Interviewer: The target is a bacterial (2Fe-2S)-binding protein.

Target sequence: MSEYFTVELDDNEKYEVPVQCPHRRGWLSKGQINRRRGVIICPLHYSKFCIRTGRALGGPACDDLDVRRVKD

Starting nanobody, numbered sequentially along the chain: EVQLVESGGGLVQAGGFLRLSCELRGSTLSKYFIAWFRQAPGKEREFVAGMLLFALYGEFVKGRFTISRDNAKSTVYLQMSSLKPEDTAIYFCARGGEGDYGEYEEDVDYWGRGTQVTVSS

The predicted pose of the binder on its target:
Amino acid sequence: MSEYFTVELDDNEKYEVPVQCPHRRGWLSKGQINRRRGVIICPLHYSKFCIRTGRALGGPACDDLDVRRVKD
Amino acid sequence: EVQLVESGGGLVQAGGFLRLSCELRGSTLSKYFIAWFRQAPGKEREFVAGMLLFALYGEFVKGRFTISRDNAKSTVYLQMSSLKPEDTAIYFCARGGEGDYGEYEEDVDYWGRGTQVTVSS
Repeated sequence: MSEYFTVELDDNEKYEVPVQCPHRRGWLSKGQINRRRGVIICPLHYSKFCIRTGRALGGPACDDLDVRRVKD
Repeated sequence: EVQLVESGGGLVQAGGFLRLSCELRGSTLSKYFIAWFRQAPGKEREFVAGMLLFALYGEFVKGRFTISRDNAKSTVYLQMSSLKPEDTAIYFCARGGEGDYGEYEEDVDYWGRGTQVTVSS
């Protein structure tokens, strides 16, 4: 059930990001991304995460994302 | 040339409402996050609301403002209600890069001239 999608940031680094938000209610693949800052916002409750680290940055309290950097 | 043309500002009493409009010229609206920022005298410009796929709001909004868009008119609206004197500011329309949301000044590629909103007590 843990599906991932790939996000390429403005510095050309790529990350695998879980399709679903950690609290299992939102689809991060439908989220809004700032590629310069590496931030993604979940469309359901607007949880905000750092794509590079997975750290929750704001919005409803939830666990960090399990992100992975994709090597060249 | 891309232009953002704001309108709808003015003087209103506390508790009142205004609707700001931002017309995007020289570009299609549908692919861009369009945002409103505001700047009160002596303060930094701050994010108010923005929308690409869904609306984002600054925390101070607390349900008082609603952003919407009409792609056919290339226009984004900010409906403001329950206005307070601390909402007094110049309100700027802003457009960032294609497909990205942008809630910080550094994310903005094009600014409008701004429209003054003044809320009297």

Designer: The structures and binding effects discussed here are all computed, and only experiments could confirm them.

Interviewer: What does Tyr101Phe + Glu106Asp do in the binder's CDR3?

Designer: Predicted binding is reduced. Tyr101 lies against the target's Gln32, Ile33, Asn34, Val39 and Ile41, while Glu106 forms a salt bridge with target Arg37 and a backbone hydrogen bond with Arg36. The variant loses a hydroxyl and shortens an acidic side chain, but it cannot be placed reliably, so its contacts are unknown.

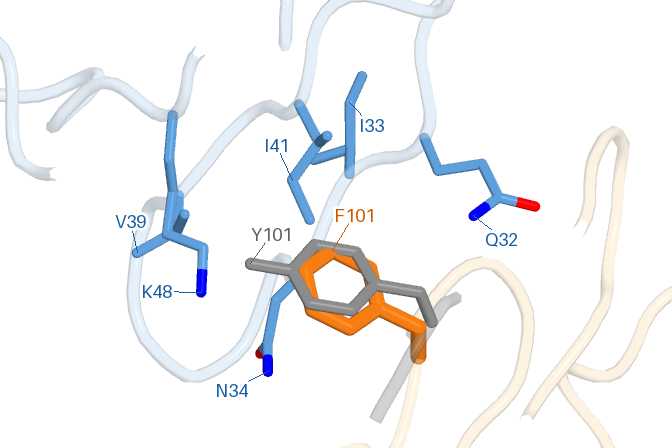
Tyr101Phe near target Gln32, Ile33, Asn34, Val39 and Ile41, with the old side chain gray, the new one orange and target residues blue. Dashes in these pictures mark polar contacts in a single prediction; the discussion ignores those that don't recur across predictions.

Interviewer: And Tyr101Phe alone?

Designer: It is expected to be a weaker binder, again with an uncertain pose. Removing the hydroxyl is enough to hurt, although Tyr101's hydrogen bonds to target Ile33 and Asn34 involve backbone, and the contacts suggest no role for that hydroxyl.

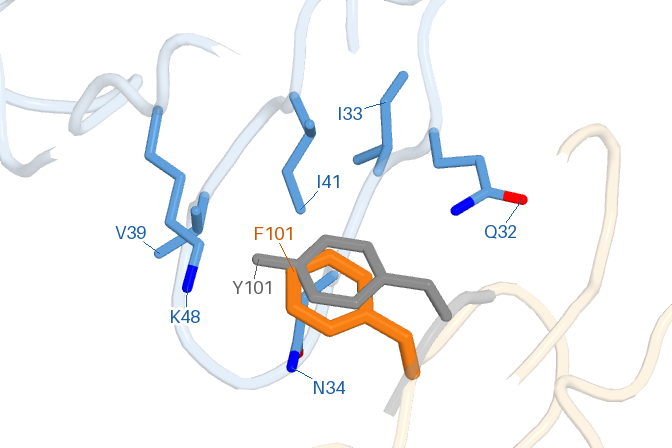
Tyr101Phe beside target Gln32, Ile33, Asn34, Val39, Ile41 and Lys48.

Interviewer: What about Phe54Tyr + Leu56Tyr in CDR2?

Designer: Predicted binding is sharply reduced. In the parent, Phe54 nestles among the target's Gly31, Gln32, Ile41, Pro43 and Tyr46, and Leu56 rests on Ile41. No dependable complex emerges for the variant. Added bulk and hydroxyls may suit this largely nonpolar patch poorly, though either substitution could be responsible.

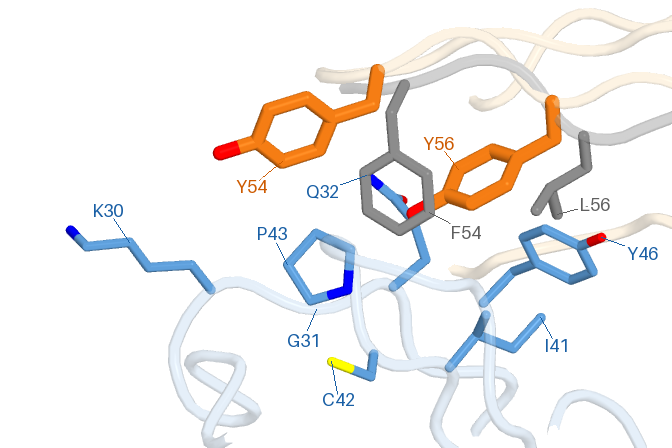
Phe54Tyr + Leu56Tyr with target Gly31, Gln32, Ile41, Pro43 and Tyr46.

Interviewer: How does Phe54Gly + Gly96Ser fare?

Designer: It is expected to be a much weaker binder, with no settled pose. Glycine removes the whole ring that covers the target patch, whereas Gly96 in CDR3 has no lasting contact to lose. The missing ring is the likelier cause, but the pair does not separate them.

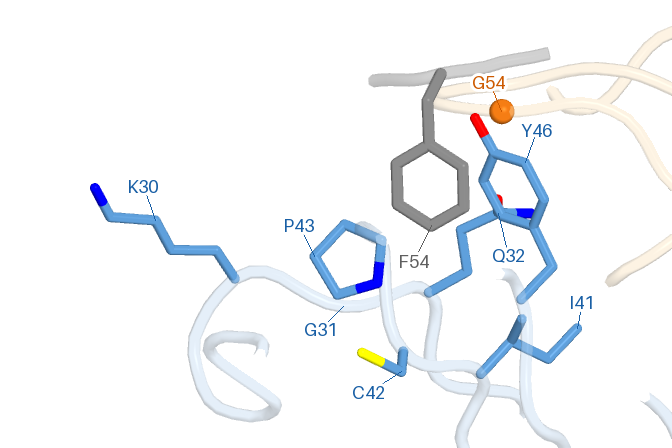
Phe54Gly amid target Gly31, Gln32, Ile41, Pro43 and Tyr46.

Interviewer: What happens with Gly97Pro?

Designer: Predicted binding is improved, and this variant becomes the parent. Gly97 in CDR3 makes no steady contact, and proline only grazes target Arg36. So slight a touch seems insufficient to explain the gain. Proline restricts the backbone, and may hold the loop nearer its bound shape.

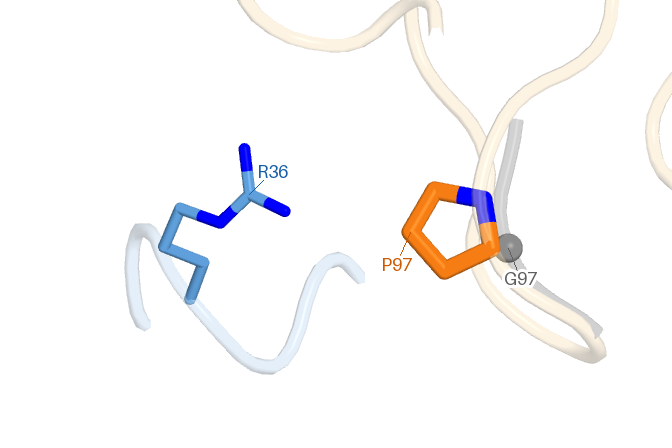
Gly97Pro next to target Arg36.

Interviewer: And Gly99Val, further along that loop?

Designer: Predicted binding is greatly reduced, and the placement becomes unreliable. Gly99 just brushes the target's Ile33 and Arg35. A branched valine may lack room there, or disfavor a backbone turn that positions the binder's Asp100 and Tyr101.

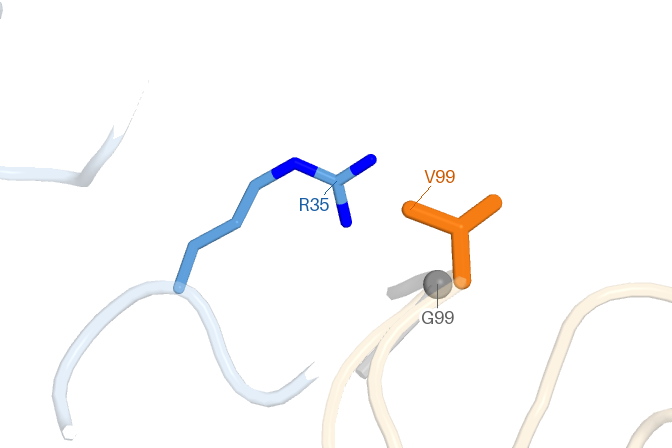
Gly99Val next to target Arg35.

Interviewer: What comes of Ala55Pro + Tyr101Phe?

Designer: This variant is expected to be a weaker binder than the parent. Pro55 in CDR2 skims target Tyr46 as alanine does. Phe101 keeps tyrosine's packing and backbone hydrogen bonds, and the binder's Asp100 gains contact with target Ile33. These contacts do not explain the decline.

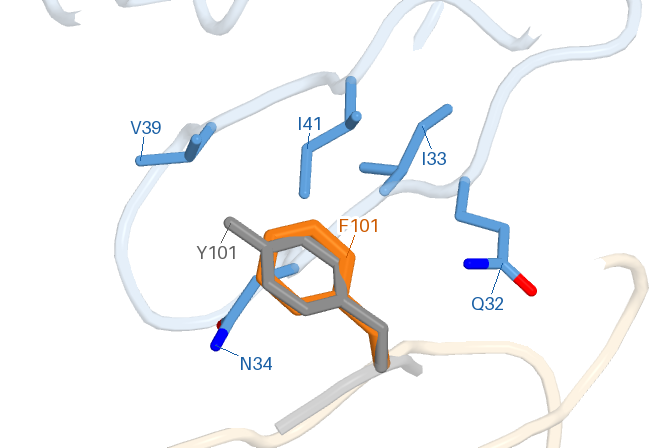
Tyr101Phe, from the Ala55Pro pairing, against target Gln32, Ile33, Asn34, Val39 and Ile41.

Interviewer: What about Asp100Glu + Tyr101Ile?

Designer: Predicted binding is heavily reduced, leaving no trustworthy pose. Asp100 lies against target Asn34 and grips Arg35 through a salt bridge and a hydrogen bond to its backbone, despite the like charge of target Asp10 nearby. A longer glutamate could upset that geometry, and isoleucine cannot reproduce Tyr101's flat ring. Either might account for the loss.

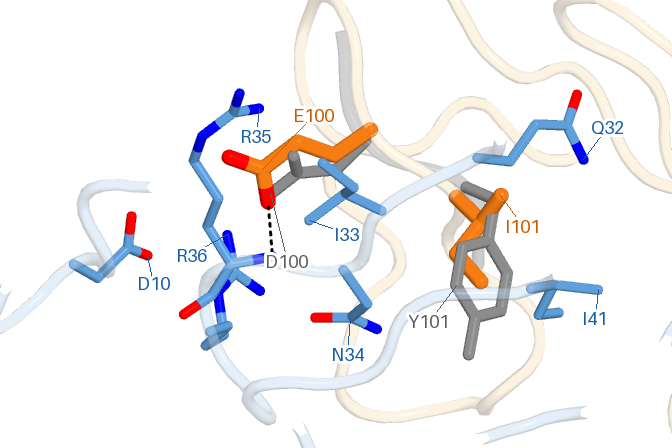
Asp100Glu + Tyr101Ile near target Asp10, Gln32, Ile33, Asn34, Arg35 and Ile41.

Interviewer: How about Gly58Ala + Tyr101Phe?

Designer: Here predicted binding is reduced. Position 58 in CDR2 has no persistent target contact as glycine or alanine. Phe101 preserves the ring's contacts and Asp100 again reaches target Ile33, so nothing at the interface clearly accounts for the drop.

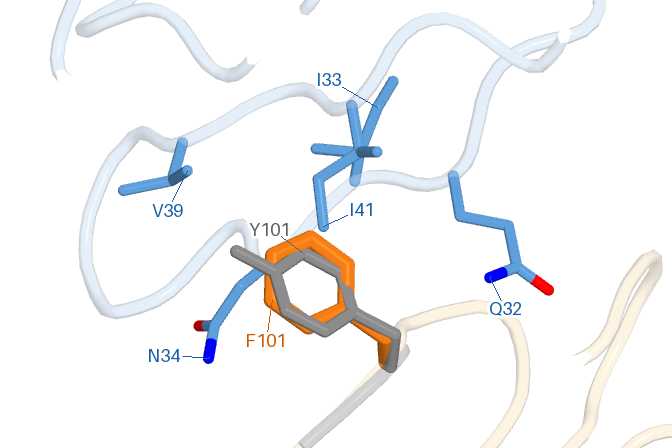
Tyr101Phe, from the Gly58Ala pairing, with target Gln32, Ile33, Asn34, Val39 and Ile41.

Interviewer: What does Tyr101Phe do by itself, now that the parent carries Pro97?

Designer: It is expected to be a weaker binder here too, despite the same retained contacts and the added one between Asp100 and target Ile33. This substitution could therefore explain the declines seen alongside Ala55Pro and Gly58Ala, without either partner being harmful.

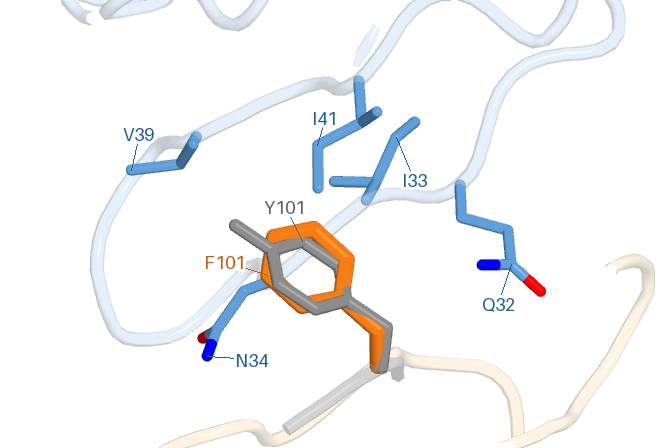
Tyr101Phe against target Gln32, Ile33, Asn34, Val39 and Ile41.

Interviewer: And Thr28Ile + Tyr101Phe?

Designer: Predicted binding is essentially unchanged, so the parent stays. Neither residue at position 28 in CDR1 engages the target steadily, and Phe101 sits as tyrosine does. Ile28 may offset the cost of Phe101, but the contacts do not show how.

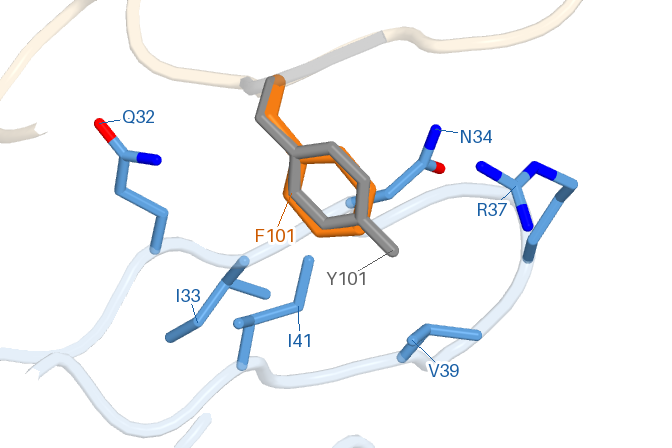
Tyr101Phe, from the Thr28Ile pairing, near target Gln32, Ile33, Asn34, Arg37, Val39 and Ile41.

Interviewer: What is the effect of Tyr101Arg?

Designer: It is expected to be a far weaker binder, and its position on the target is unresolved. A flexible, positive side chain replaces the ring lying on target Val39 and Ile41. It probably covers those nonpolar residues badly, and may be repelled by target Lys48.

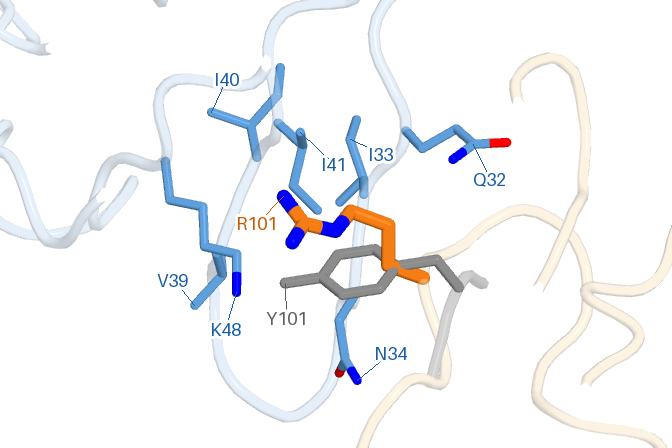
Tyr101Arg laid onto the parent's pose, near target Gln32, Ile33, Asn34, Val39, Ile41 and Lys48.

Interviewer: What about Phe54Gln + Tyr101His?

Designer: Predicted binding is strongly reduced, with no convincing complex. Both parent rings contact the target's Gln32 and Ile41, and both give way to smaller, more polar groups. That plausibly strips away nonpolar packing, though the share of each substitution is unknown.

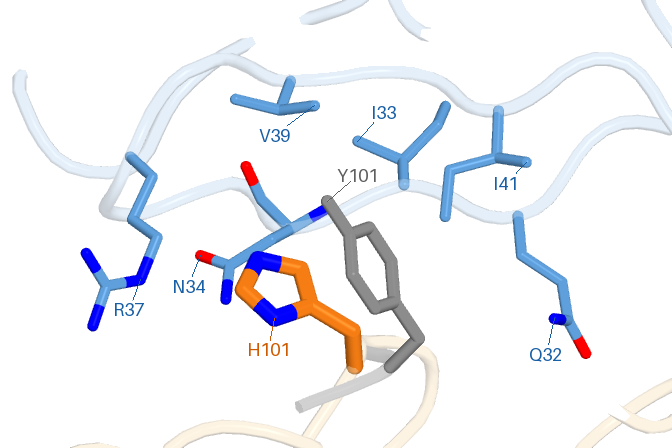
Tyr101His laid onto the parent's pose, near target Gln32, Ile33, Asn34, Arg37, Val39 and Ile41.

Interviewer: How does Ala55Ile do?

Designer: A much weaker binder is expected, and the pose is no longer clear. Ala55 makes only glancing contact with target Tyr46, which explains little. Perhaps the bulky, branched isoleucine disturbs the CDR2 loop between Phe54 and Leu56.

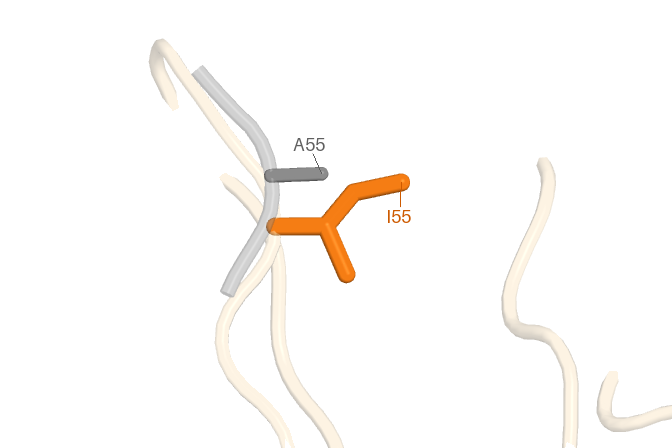
Ala55Ile, with no target residue close enough to be drawn.

Interviewer: And Thr28Ile on its own?

Designer: Predicted binding stays about the same. Neither threonine nor isoleucine holds a contact with the target, so the extra nonpolar surface apparently has nothing there to cover.

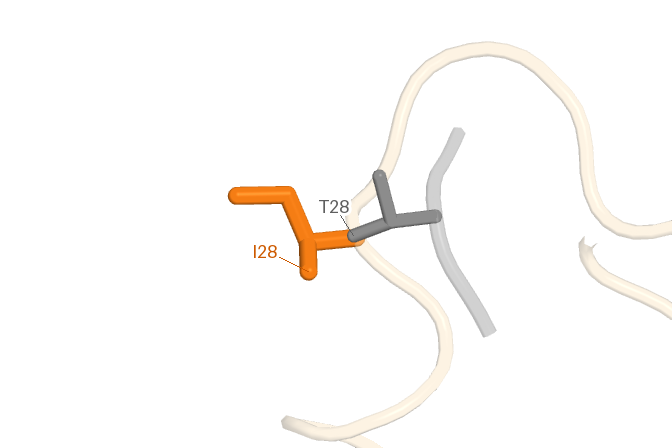
Thr28Ile, with no target residue within drawing range.

Interviewer: What happens with Leu52His + Leu56Phe in CDR2?

Designer: Predicted binding is severely reduced, and the variant cannot be positioned with confidence. Leu52 makes a backbone hydrogen bond with target Gln32, and Leu56 leans on Ile41. Histidine could keep such a bond in principle, so altered loop shape or crowding are possibilities, with neither substitution singled out.

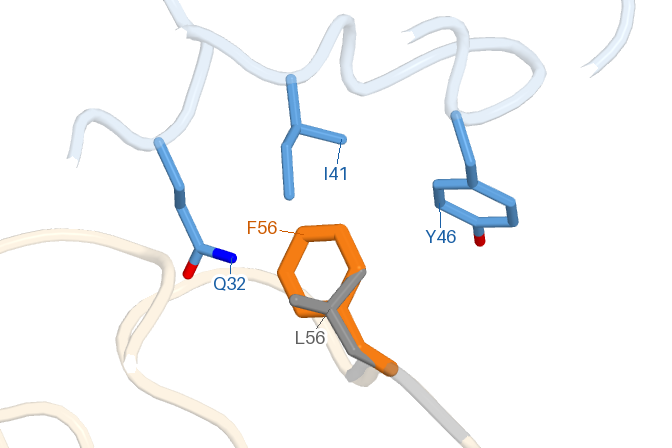
Leu56Phe laid onto the parent's pose, beside target Gln32, Ile41 and Tyr46.

Interviewer: What about Glu105Pro?

Designer: It leaves predicted binding practically unchanged, and the parent is kept. Position 105 in CDR3 has no steady target contact before or after. Unlike the binder's Glu103, which pairs with target Lys48, this acid appears dispensable.

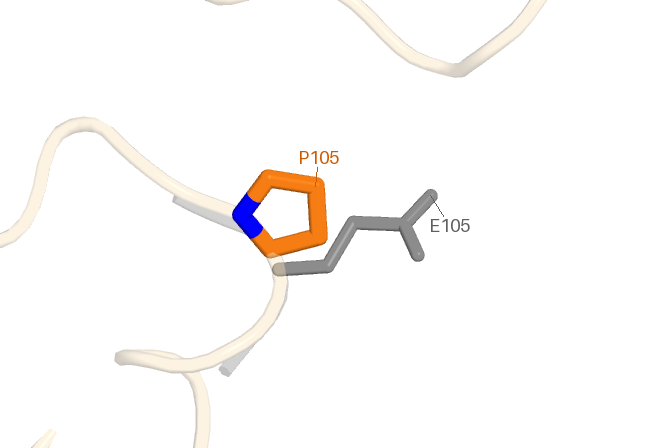
Glu105Pro, with no target residue near enough to show.

Interviewer: How does Leu56Phe + Gly102Glu fare?

Designer: It is expected to be a weaker binder. Phe56 extends leucine's contact with target Ile41 to Tyr46 and Lys48, while Glu102 in CDR3 only brushes target Asn34, like glycine. Wider contact brings no net benefit here, and the contacts do not reveal which substitution is costly.

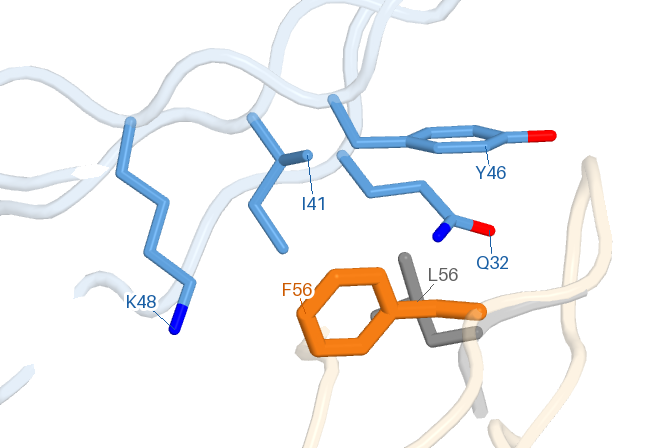
Leu56Phe with target Gln32, Ile41, Tyr46 and Lys48.

Interviewer: And Tyr101Phe + Gly102Ile?

Designer: Predicted binding is greatly improved, making this the new parent. Phe101 keeps tyrosine's contacts, Ile102 loses glycine's faint touch on target Asn34, and the binder's Glu103 gains a salt bridge with target Arg37. Since Tyr101Phe alone is unfavorable, Ile102 makes the difference in this pairing, although it is never tested beside Tyr101. It may act indirectly, shaping the loop so that Glu103 reaches both Arg37 and Lys48.

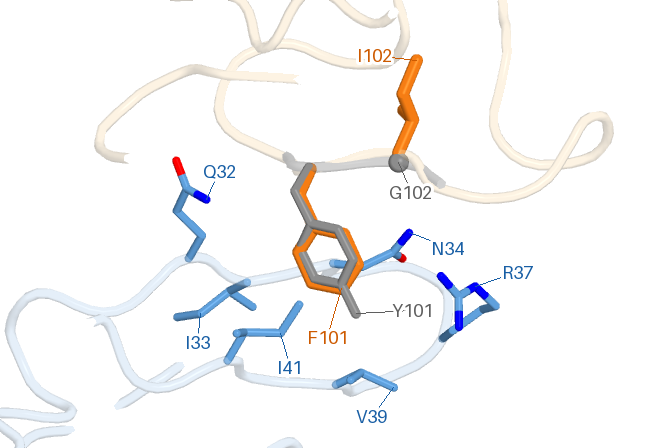
Tyr101Phe + Gly102Ile near target Gln32, Ile33, Asn34, Arg37, Val39 and Ile41.

Interviewer: Which design is best overall?

Designer: The one carrying Gly97Pro + Tyr101Phe + Gly102Ile. It is expected to be a much stronger binder than the starting nanobody, with moderate confidence in its modelled interface.

Final sequence: EVQLVESGGGLVQAGGFLRLSCELRGSTLSKYFIAWFRQAPGKEREFVAGMLLFALYGEFVKGRFTISRDNAKSTVYLQMSSLKPEDTAIYFCARGPEGDFIEYEEDVDYWGRGTQVTVSS

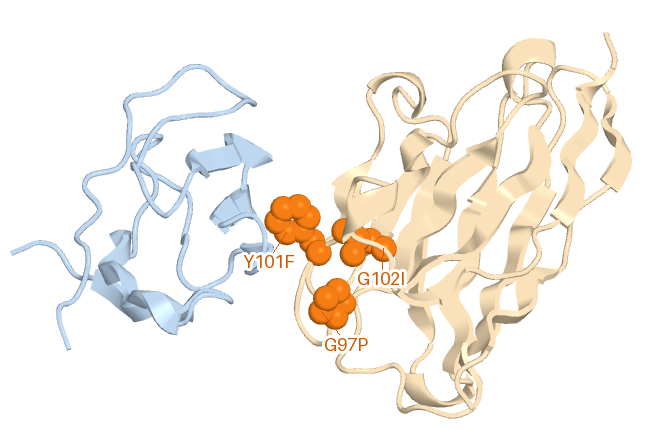
The final complex, with the target pale blue, the binder pale orange and side chains that differ from the start as orange spheres.

Interviewer: What does this target want from a binder?

Designer: The predictions favor aromatic rings at binder positions 54 and 101, covering the surface around target Gln32 and Ile41, with Leu56 alongside. Phenylalanine suits 54. At 101, phenylalanine is favored together with Ile102, but gives no advantage over tyrosine in the other settings tried. Backbone hydrogen bonds tie binder residues 52 to 54 to target Gln32, and residue 101 to Ile33 and Asn34.

The target's basic residues are met by binder acids: Asp100 for Arg35, Glu103 for Arg37 and Lys48, and Asp107 for Arg37. Within CDR3, the predictions favor Pro97 and Ile102, probably for loop shape, while keeping Gly99.

They argue against arginine at 101, valine at 99 and isoleucine at 55. Variants with a smaller or more polar residue at 54, isoleucine or histidine at 101, or an aromatic ring at 56 also fare poorly, though that evidence comes only from paired substitutions.